Our target was ribosome-binding factor A from Geminocystis.

Target sequence: MANSRRVEKVSSLIKKEISQMLISGIKDDRVGAGMVSITEVEISGDLQHARVFVSIYGTSEAKKETMEGLKACTPFVRKALGQRISLRHTPEIRFIEDSSLEKGDNLINLINRITPKEDSFFEEE

Starting binder: SKELEKLVRKKERELEKAVKKMEKNPFFSKKFKKRAKKLFREFRKALKEAKKSGDEEKLIEIAKQMEVGKHVVQNDGKILKELQKNQ

Predicted starting complex, target first:
């Protein structure tokens, strides 16, 4: 198991390398339906599994197509990552859509203040 | 409402500024720049239609998507800046 400093370094490296691939363009046209940005990378303590969280700018249809394209290109992304980083084993990659910007409390609170409706998204547990 | 329209115009201006800044960055690919502009035009058109129809739910959705677009462009810009430092 890697220590927390190594986990943070590897997460940051993976974020930078995969982001560079996404910004420079992946050849799968579905990935280009929306615009993709990596918000966070979580890597397991054994460095074997990485969850890559992405925000997607686009229509609902473009976001869906983008996620399908990212899933399809995952083997290519993992192979390219292995060529760029110095790990004994390249981690398995999973792309996960991050909806937190759309659901952010600051934006929703502002909207609720200026359009006061009975619909509240806050439910106490 | 007038306050919701003000919010949406603010988010539109913020996204437009981010896209214009992205266009000036030579490290963004031409394909990426073209895609960002196309999406901005699509949401701007949808905004005009939602304002005309008074559809407040659509105005809210467009404001959310314009906020997402701003953060996507800005975050990718930060990443490109970090990659330049590693040369």
């Amino acid at each position: 198991m890697a220590n927390s400093r190594r986990v943070e370094k590897v997460s940051s490296l993976i974020k930078k390398e995969i982001s560079q691939m996404l910004i420079s363009g992946i050849k799968d046209d579905r990935v280009g339906a929306g615009m993709v940005s990596i918000t966070e990378v979580e890597i397991s303590g054994d460095l074997q599994h990485a969850r890559v969280f992405v925000s997607i700018y686009g229509t609902s249809e473009a976001k869906k197509e983008t996620m399908e394209g990212l899933k399809a290109c995952t083997p290519f992304v993992r192979k390219a990552l292995g060529q760029r980083i110095s790990l004994r084993h390249t981690p398995e990659i999973r792309f996960i859509e991050d909806s937190s910007l759309e659901k952010g409390d600051n934006l929703i609170n502002l909207i609720n203040r200026i359009t006061p409706k009975e619909d509240s998204f806050f439910e106490e547990e | 409402s007038k306050e919701l329209e003000k919010l949406v115009r603010k988010k539109e201006r913020e996204l437009e500024k981010a896209v214009k800044k992205m266009e000036k960055n030579p490290f963004f690919s031409k394909k990426f720049k073209k895609r960002a502009k196309k999406l901005f035009r699509e949401f701007r058109k949808a905004l005009k239609e939602a304002k005309k129809s008074g559809d407040e739910e659509k105005l809210i959705e467009i404001a959310k998507q314009m906020e997402v677009g701003k953060h996507v462009v800005q975050n990718d810009g930060k990443i490109l800046k970090e990659l330049q430092k590693n040369q």

Every structure and effect on binding here was a computed estimate, presumably reasonable but never measured.

We began with D76N, on the binder's third helix, and the model suggested higher affinity than before. Both side chains lay against target I23 and S37, but aspartate hydrogen-bonded to S37, whereas asparagine bonded to the backbone of target V36. An amide can donate a hydrogen bond, which perhaps suited this exposed strand. This mutant became the parent sequence.

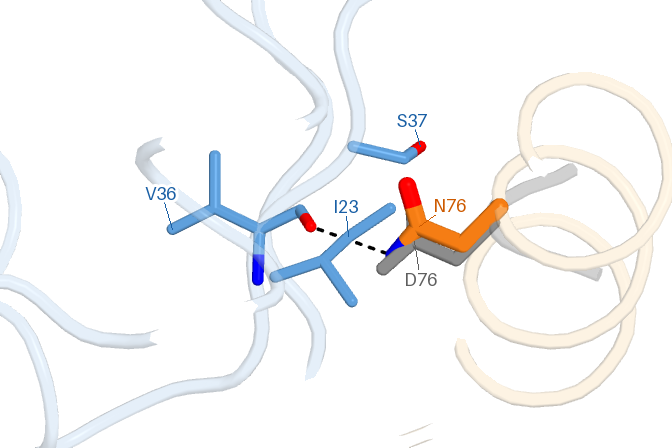
D76N beside target I23, V36 and S37, with the old side chain gray, the new one orange and target residues blue. Here and below, any dashes link polar atoms that lie close in one sampled model; only those that persist from model to model count as bonds in the text.

F32L, R35G, G69K and N86S together were likely very detrimental to binding. In the parent sequence, the second helix's F32 and R35 had covered target I23, G32 and M35. The mutant could not be docked reliably, so no new contacts could tell us why.

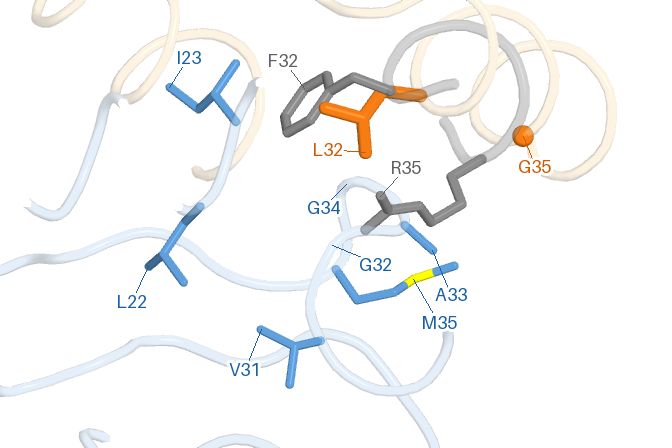
F32L and R35G near target I23, G32 and M35.

Applied to this binder, E3P, L39F, E67D and L83A were predicted to be neutral. F39 reached farther, to target G58, T59 and A62, but lost leucine's backbone hydrogen bond to target Y57. The shorter D67 left target L107, and A83 only grazed target Q20. Gains and losses may have cancelled, and the parent sequence stayed.

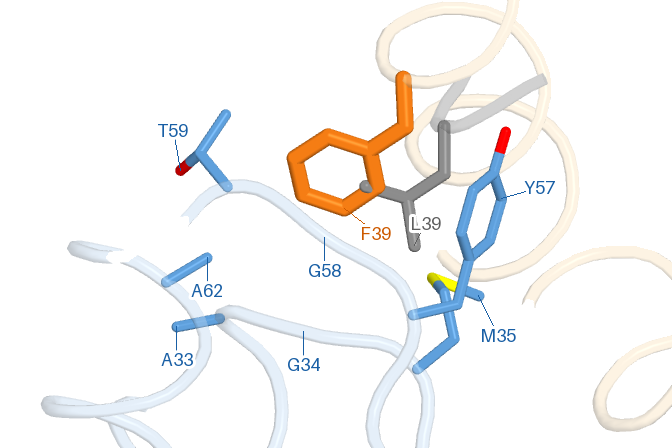
L39F among target M35, Y57, G58, T59 and A62.

As for L15F, K31R, R35H and E56R, the modelled binder ended up binding far worse. F15 still met target Y57, H35 gained hydrogen bonds to the backbone of target G32 and A33, and both new arginines merely brushed the surface. Those contacts did not explain the drop.

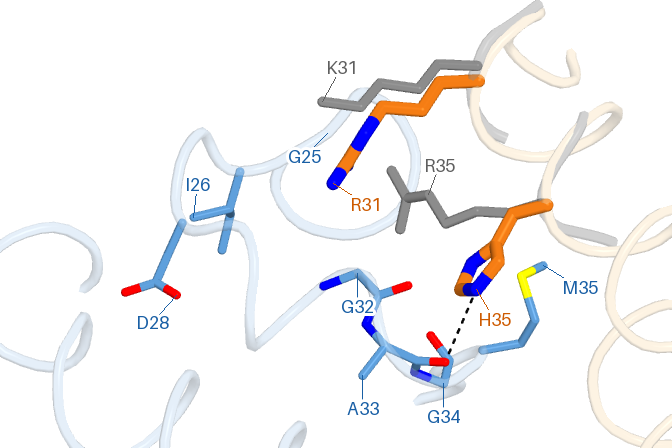
R35H and K31R near target I26, D28, G32 and A33.

The model suggested that E3D, A36F, L39V and Q65F left affinity much lower. Although F36 added contact with target Y57, the smaller V39 let go of target G34 and M35. F65 could not make glutamine's hydrogen bonds to target K63 and E102, plausibly a costly loss beside charged groups.

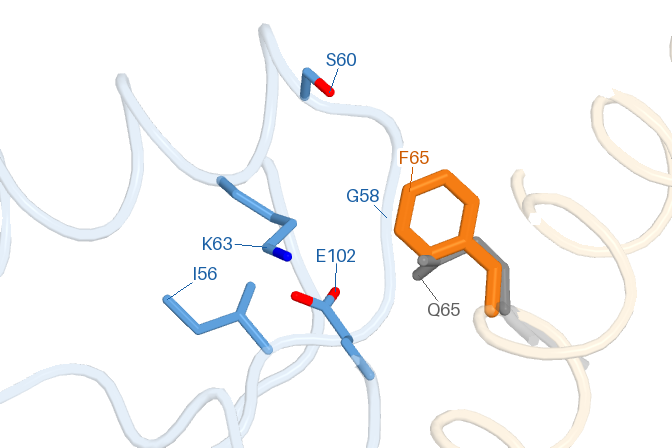
Q65F near target K63 and E102.

Relative to the parent sequence, E3W, E56I, I79Y and L80I were likely to weaken binding greatly. W3 traded target I114 for T115, while Y79 spread from target S19 onto K15 and K16. The binder shifted, perhaps to fit those large rings, and its L39 lost hold of target M35 and the bond to Y57.

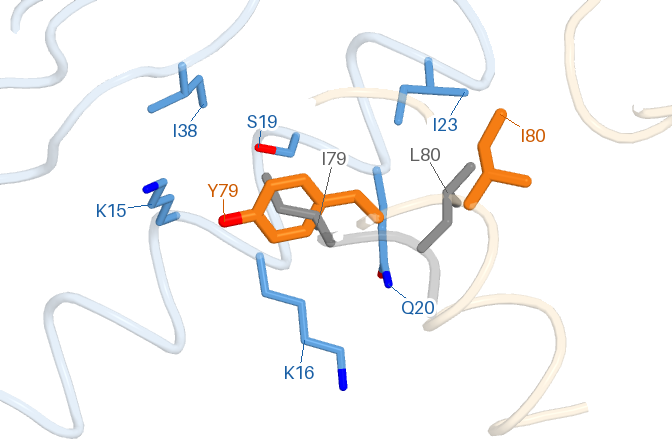
I79Y and L80I beside target K15, K16, S19 and I23.

S53K, E56I, V72I and K78E were predicted to be strongly detrimental. Only position 72 made steady contact, with isoleucine adding target I56. Elsewhere, binder L39 and F40 lost their backbone bonds to target Y57, and binder Q65 its bond to target K63. Those losses may have mattered, but no single swap could be blamed.

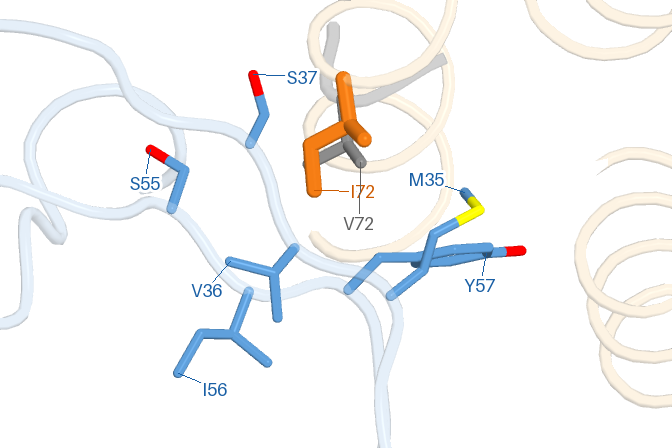
V72I against target M35, S37, S55, I56 and Y57.

With L15F alone, in the first helix, the modelled binder ended up binding worse. The ring touched target Y57 as leucine had, but binder V72 lost that tyrosine. In these surroundings, the extra bulk may have crowded the site.

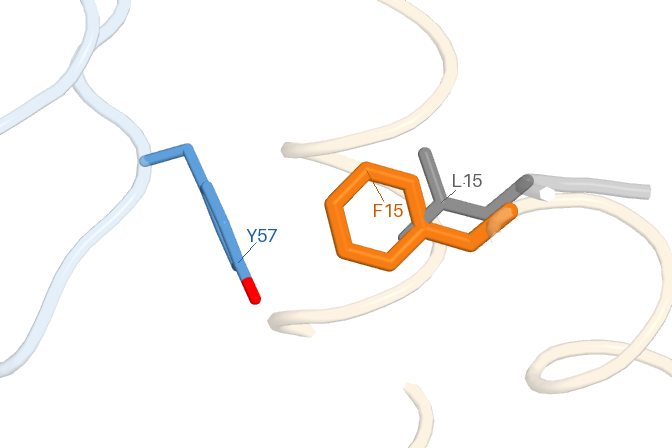
L15F next to target Y57.

The model suggested that E56I left affinity about where it was. Glutamate had no lasting partner, and isoleucine only skimmed target T115 and D119, so this position on the third helix seemed peripheral. We kept the parent sequence.

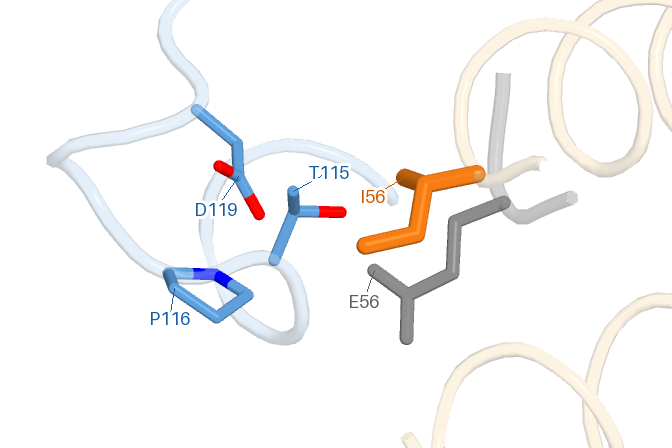
E56I near target T115, P116 and D119.

L15F, F43Y, I60V and I79M were likely, as a set, to harm binding severely. The original residues had touched target Y57, G58, T59, I111 and S19, across all three binder helices. No dependable binding arrangement emerged, leaving the cause unresolved.

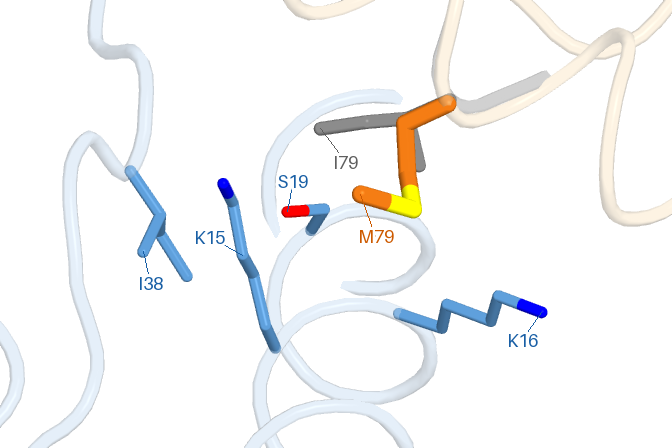
I79M near target K15, K16 and S19.

Applied to the parent sequence, L7F, L15F, F43G and V72I were predicted to be beneficial. F7 extended leucine's hydrophobic contact with target L110 and I114 to L107 and I111. F15 reached target M35 as well as Y57, and I72 added target I56, while G43 gave up nearly all of phenylalanine's contact around target Y57.

Remember that L15F alone had lowered predicted binding. Removing the ring at 43 may have made room for one at 15, though that pairing was never isolated. All four swaps entered the parent sequence.

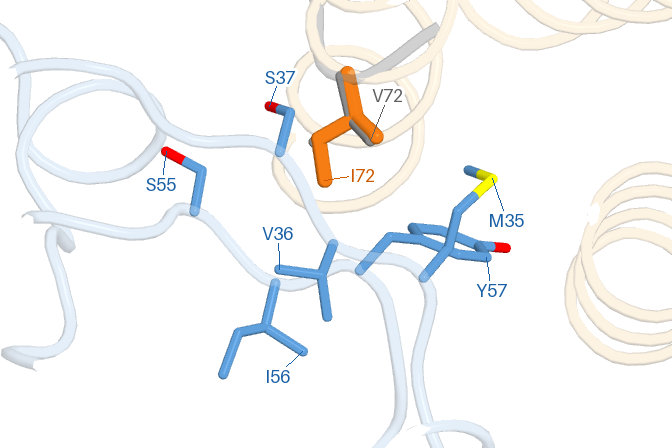
V72I against target M35, V36, S37, S55, I56 and Y57.

As for E12F, the modelled binder ended up binding about as well as before. Neither side chain made steady contact from this spot on the first helix, so the ring apparently had nothing to cover. It was not kept.

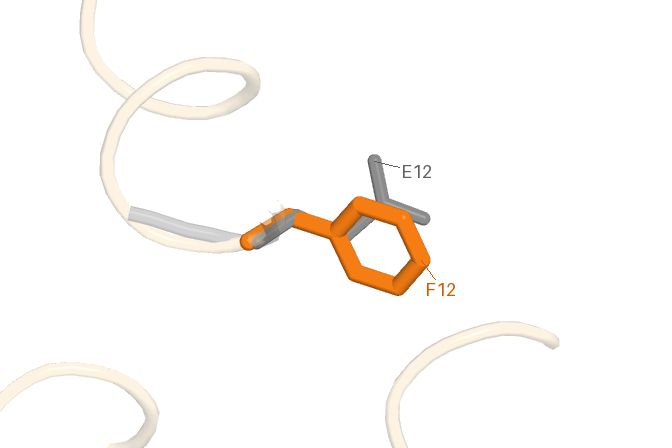
E12F, with no target residue close enough to be drawn.

The model suggested that K38R, E56I, E67H and L83I raised affinity. Where lysine had lacked a partner, R38 hydrogen-bonded to the backbone of target G32, a natural role for arginine's long reach. I83 added target K16 to Q20, H67 stayed on target L107, and binder I56 hardly touched anything. The new contacts at either site may have helped, and we carried all four swaps forward.

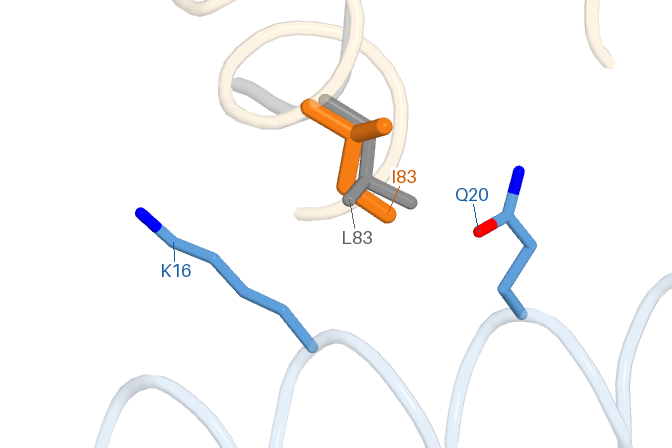
L83I beside target K16 and Q20.

F7L, F15Y, R35K and F40P were likely very detrimental to binding relative to this new parent sequence. L7 gave up target L107 and I111, and Y15 lost target Y57. K35 gained hydrogen bonds to the target backbone, but binder R38 and L39 lost theirs. Proline may also have distorted the second helix.

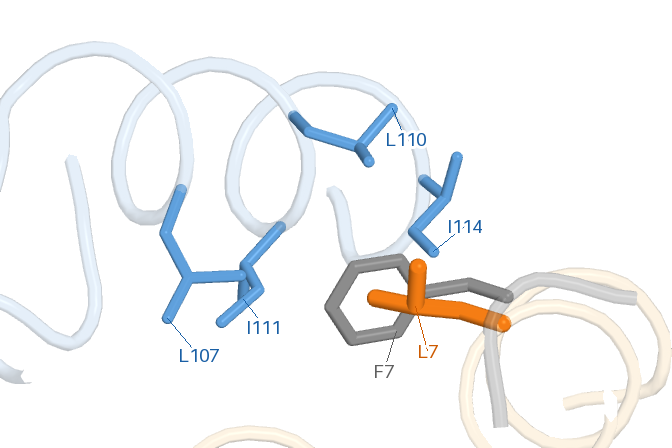
F7L against target L107, L110, I111 and I114.

F28M, R35V, R38M and H71V were predicted to cost a great deal of affinity. V35 sat only loosely by target G32, and M38, lacking arginine's donors, lost the bond there, although V71 still met target L101. Binder F32 also left target I23, so the second helix may have loosened its grip.

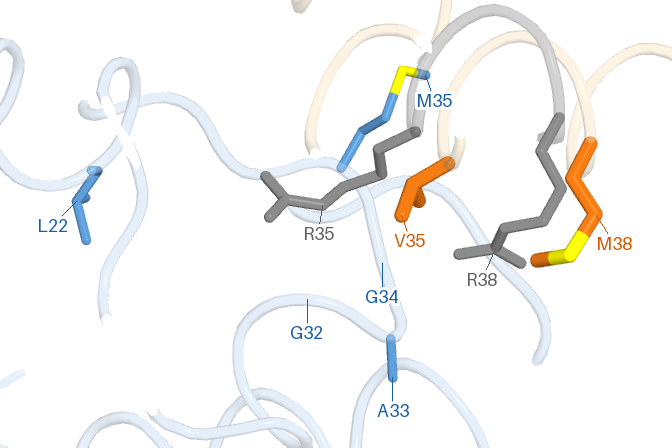
R35V and R38M near target G32, G34 and M35.

With F7L, K17R, F40A and N76D, the modelled binder ended up binding far worse. Leucine again covered less of the target helix, and D76 exchanged the bond to the backbone of target V36 for one to S37. That reversed a swap predicted to help on its own, so it probably contributed. R17 and A40 had no steady partners.

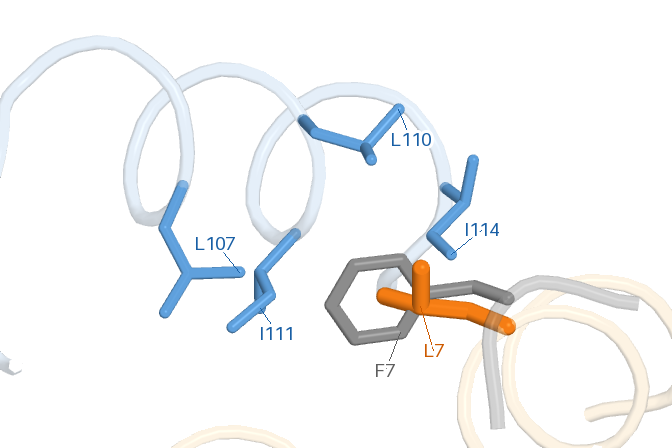
F7L beside target L107, L110, I111 and I114.

The model suggested that S1F, L4I, F28V and V68M left affinity far lower. F1 lost serine's hydrogen bond to the backbone of target I114, and M68 traded target L101 for I56. Binder F32 and I79 also slipped off target I23 and K15, respectively. Contact with target P116 by the new I4 apparently did not compensate.

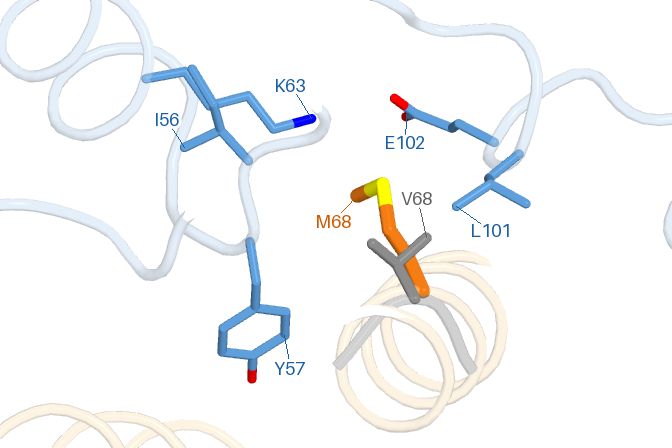
V68M among target I56, L101 and E102.

The best design therefore carried L7F, L15F, K38R, F43G, E56I, E67H, V72I, D76N and L83I, and was predicted to bind far better than the starting binder.

Its sequence: SKELEKFVRKKEREFEKAVKKMEKNPFFSKKFKKRAKRLFREGRKALKEAKKSGDIEKLIEIAKQMHVGKHIVQNNGKILKEIQKNQ

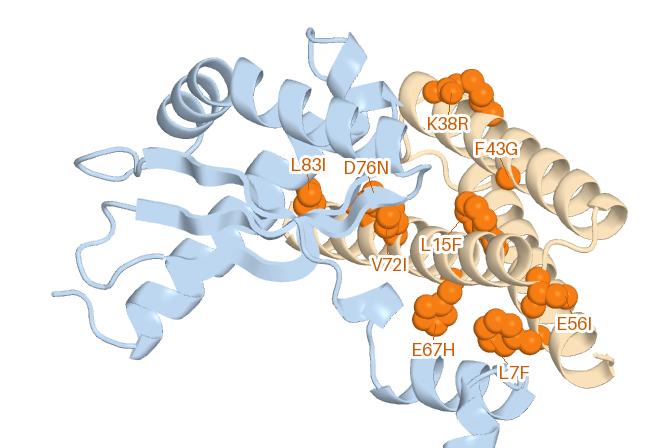
The final complex, with the target pale blue, the binder pale orange and the side chains changed from the start as orange spheres.

So what did this target want? The predictions favored hydrophobic cover on two patches. Binder F15, L39 and I72 gathered around target M35 and Y57, with the ring at 15 favored only in the set that put glycine at 43. Binder F7 and I60 covered the target helix around I111. Nearby, binder F32 and L80 lay on target I23, and V68 on target L101.

Around those patches, the predictions favored hydrogen-bonding side chains: N76 to the backbone of target V36, N75 to target S37 and the I38 backbone, R38 to the backbone of target G32, and Q65 to target K63 and E102. Only N76 was supported by a single swap.

They argued against aspartate at binder position 76 and, more tentatively because the swaps came in groups, against shrinking F7, replacing R35 or putting hydrophobic residues at 38 and 65. Adding hydrophobic side chains away from the contact surface, at 12 or 56, brought no predicted gain by itself.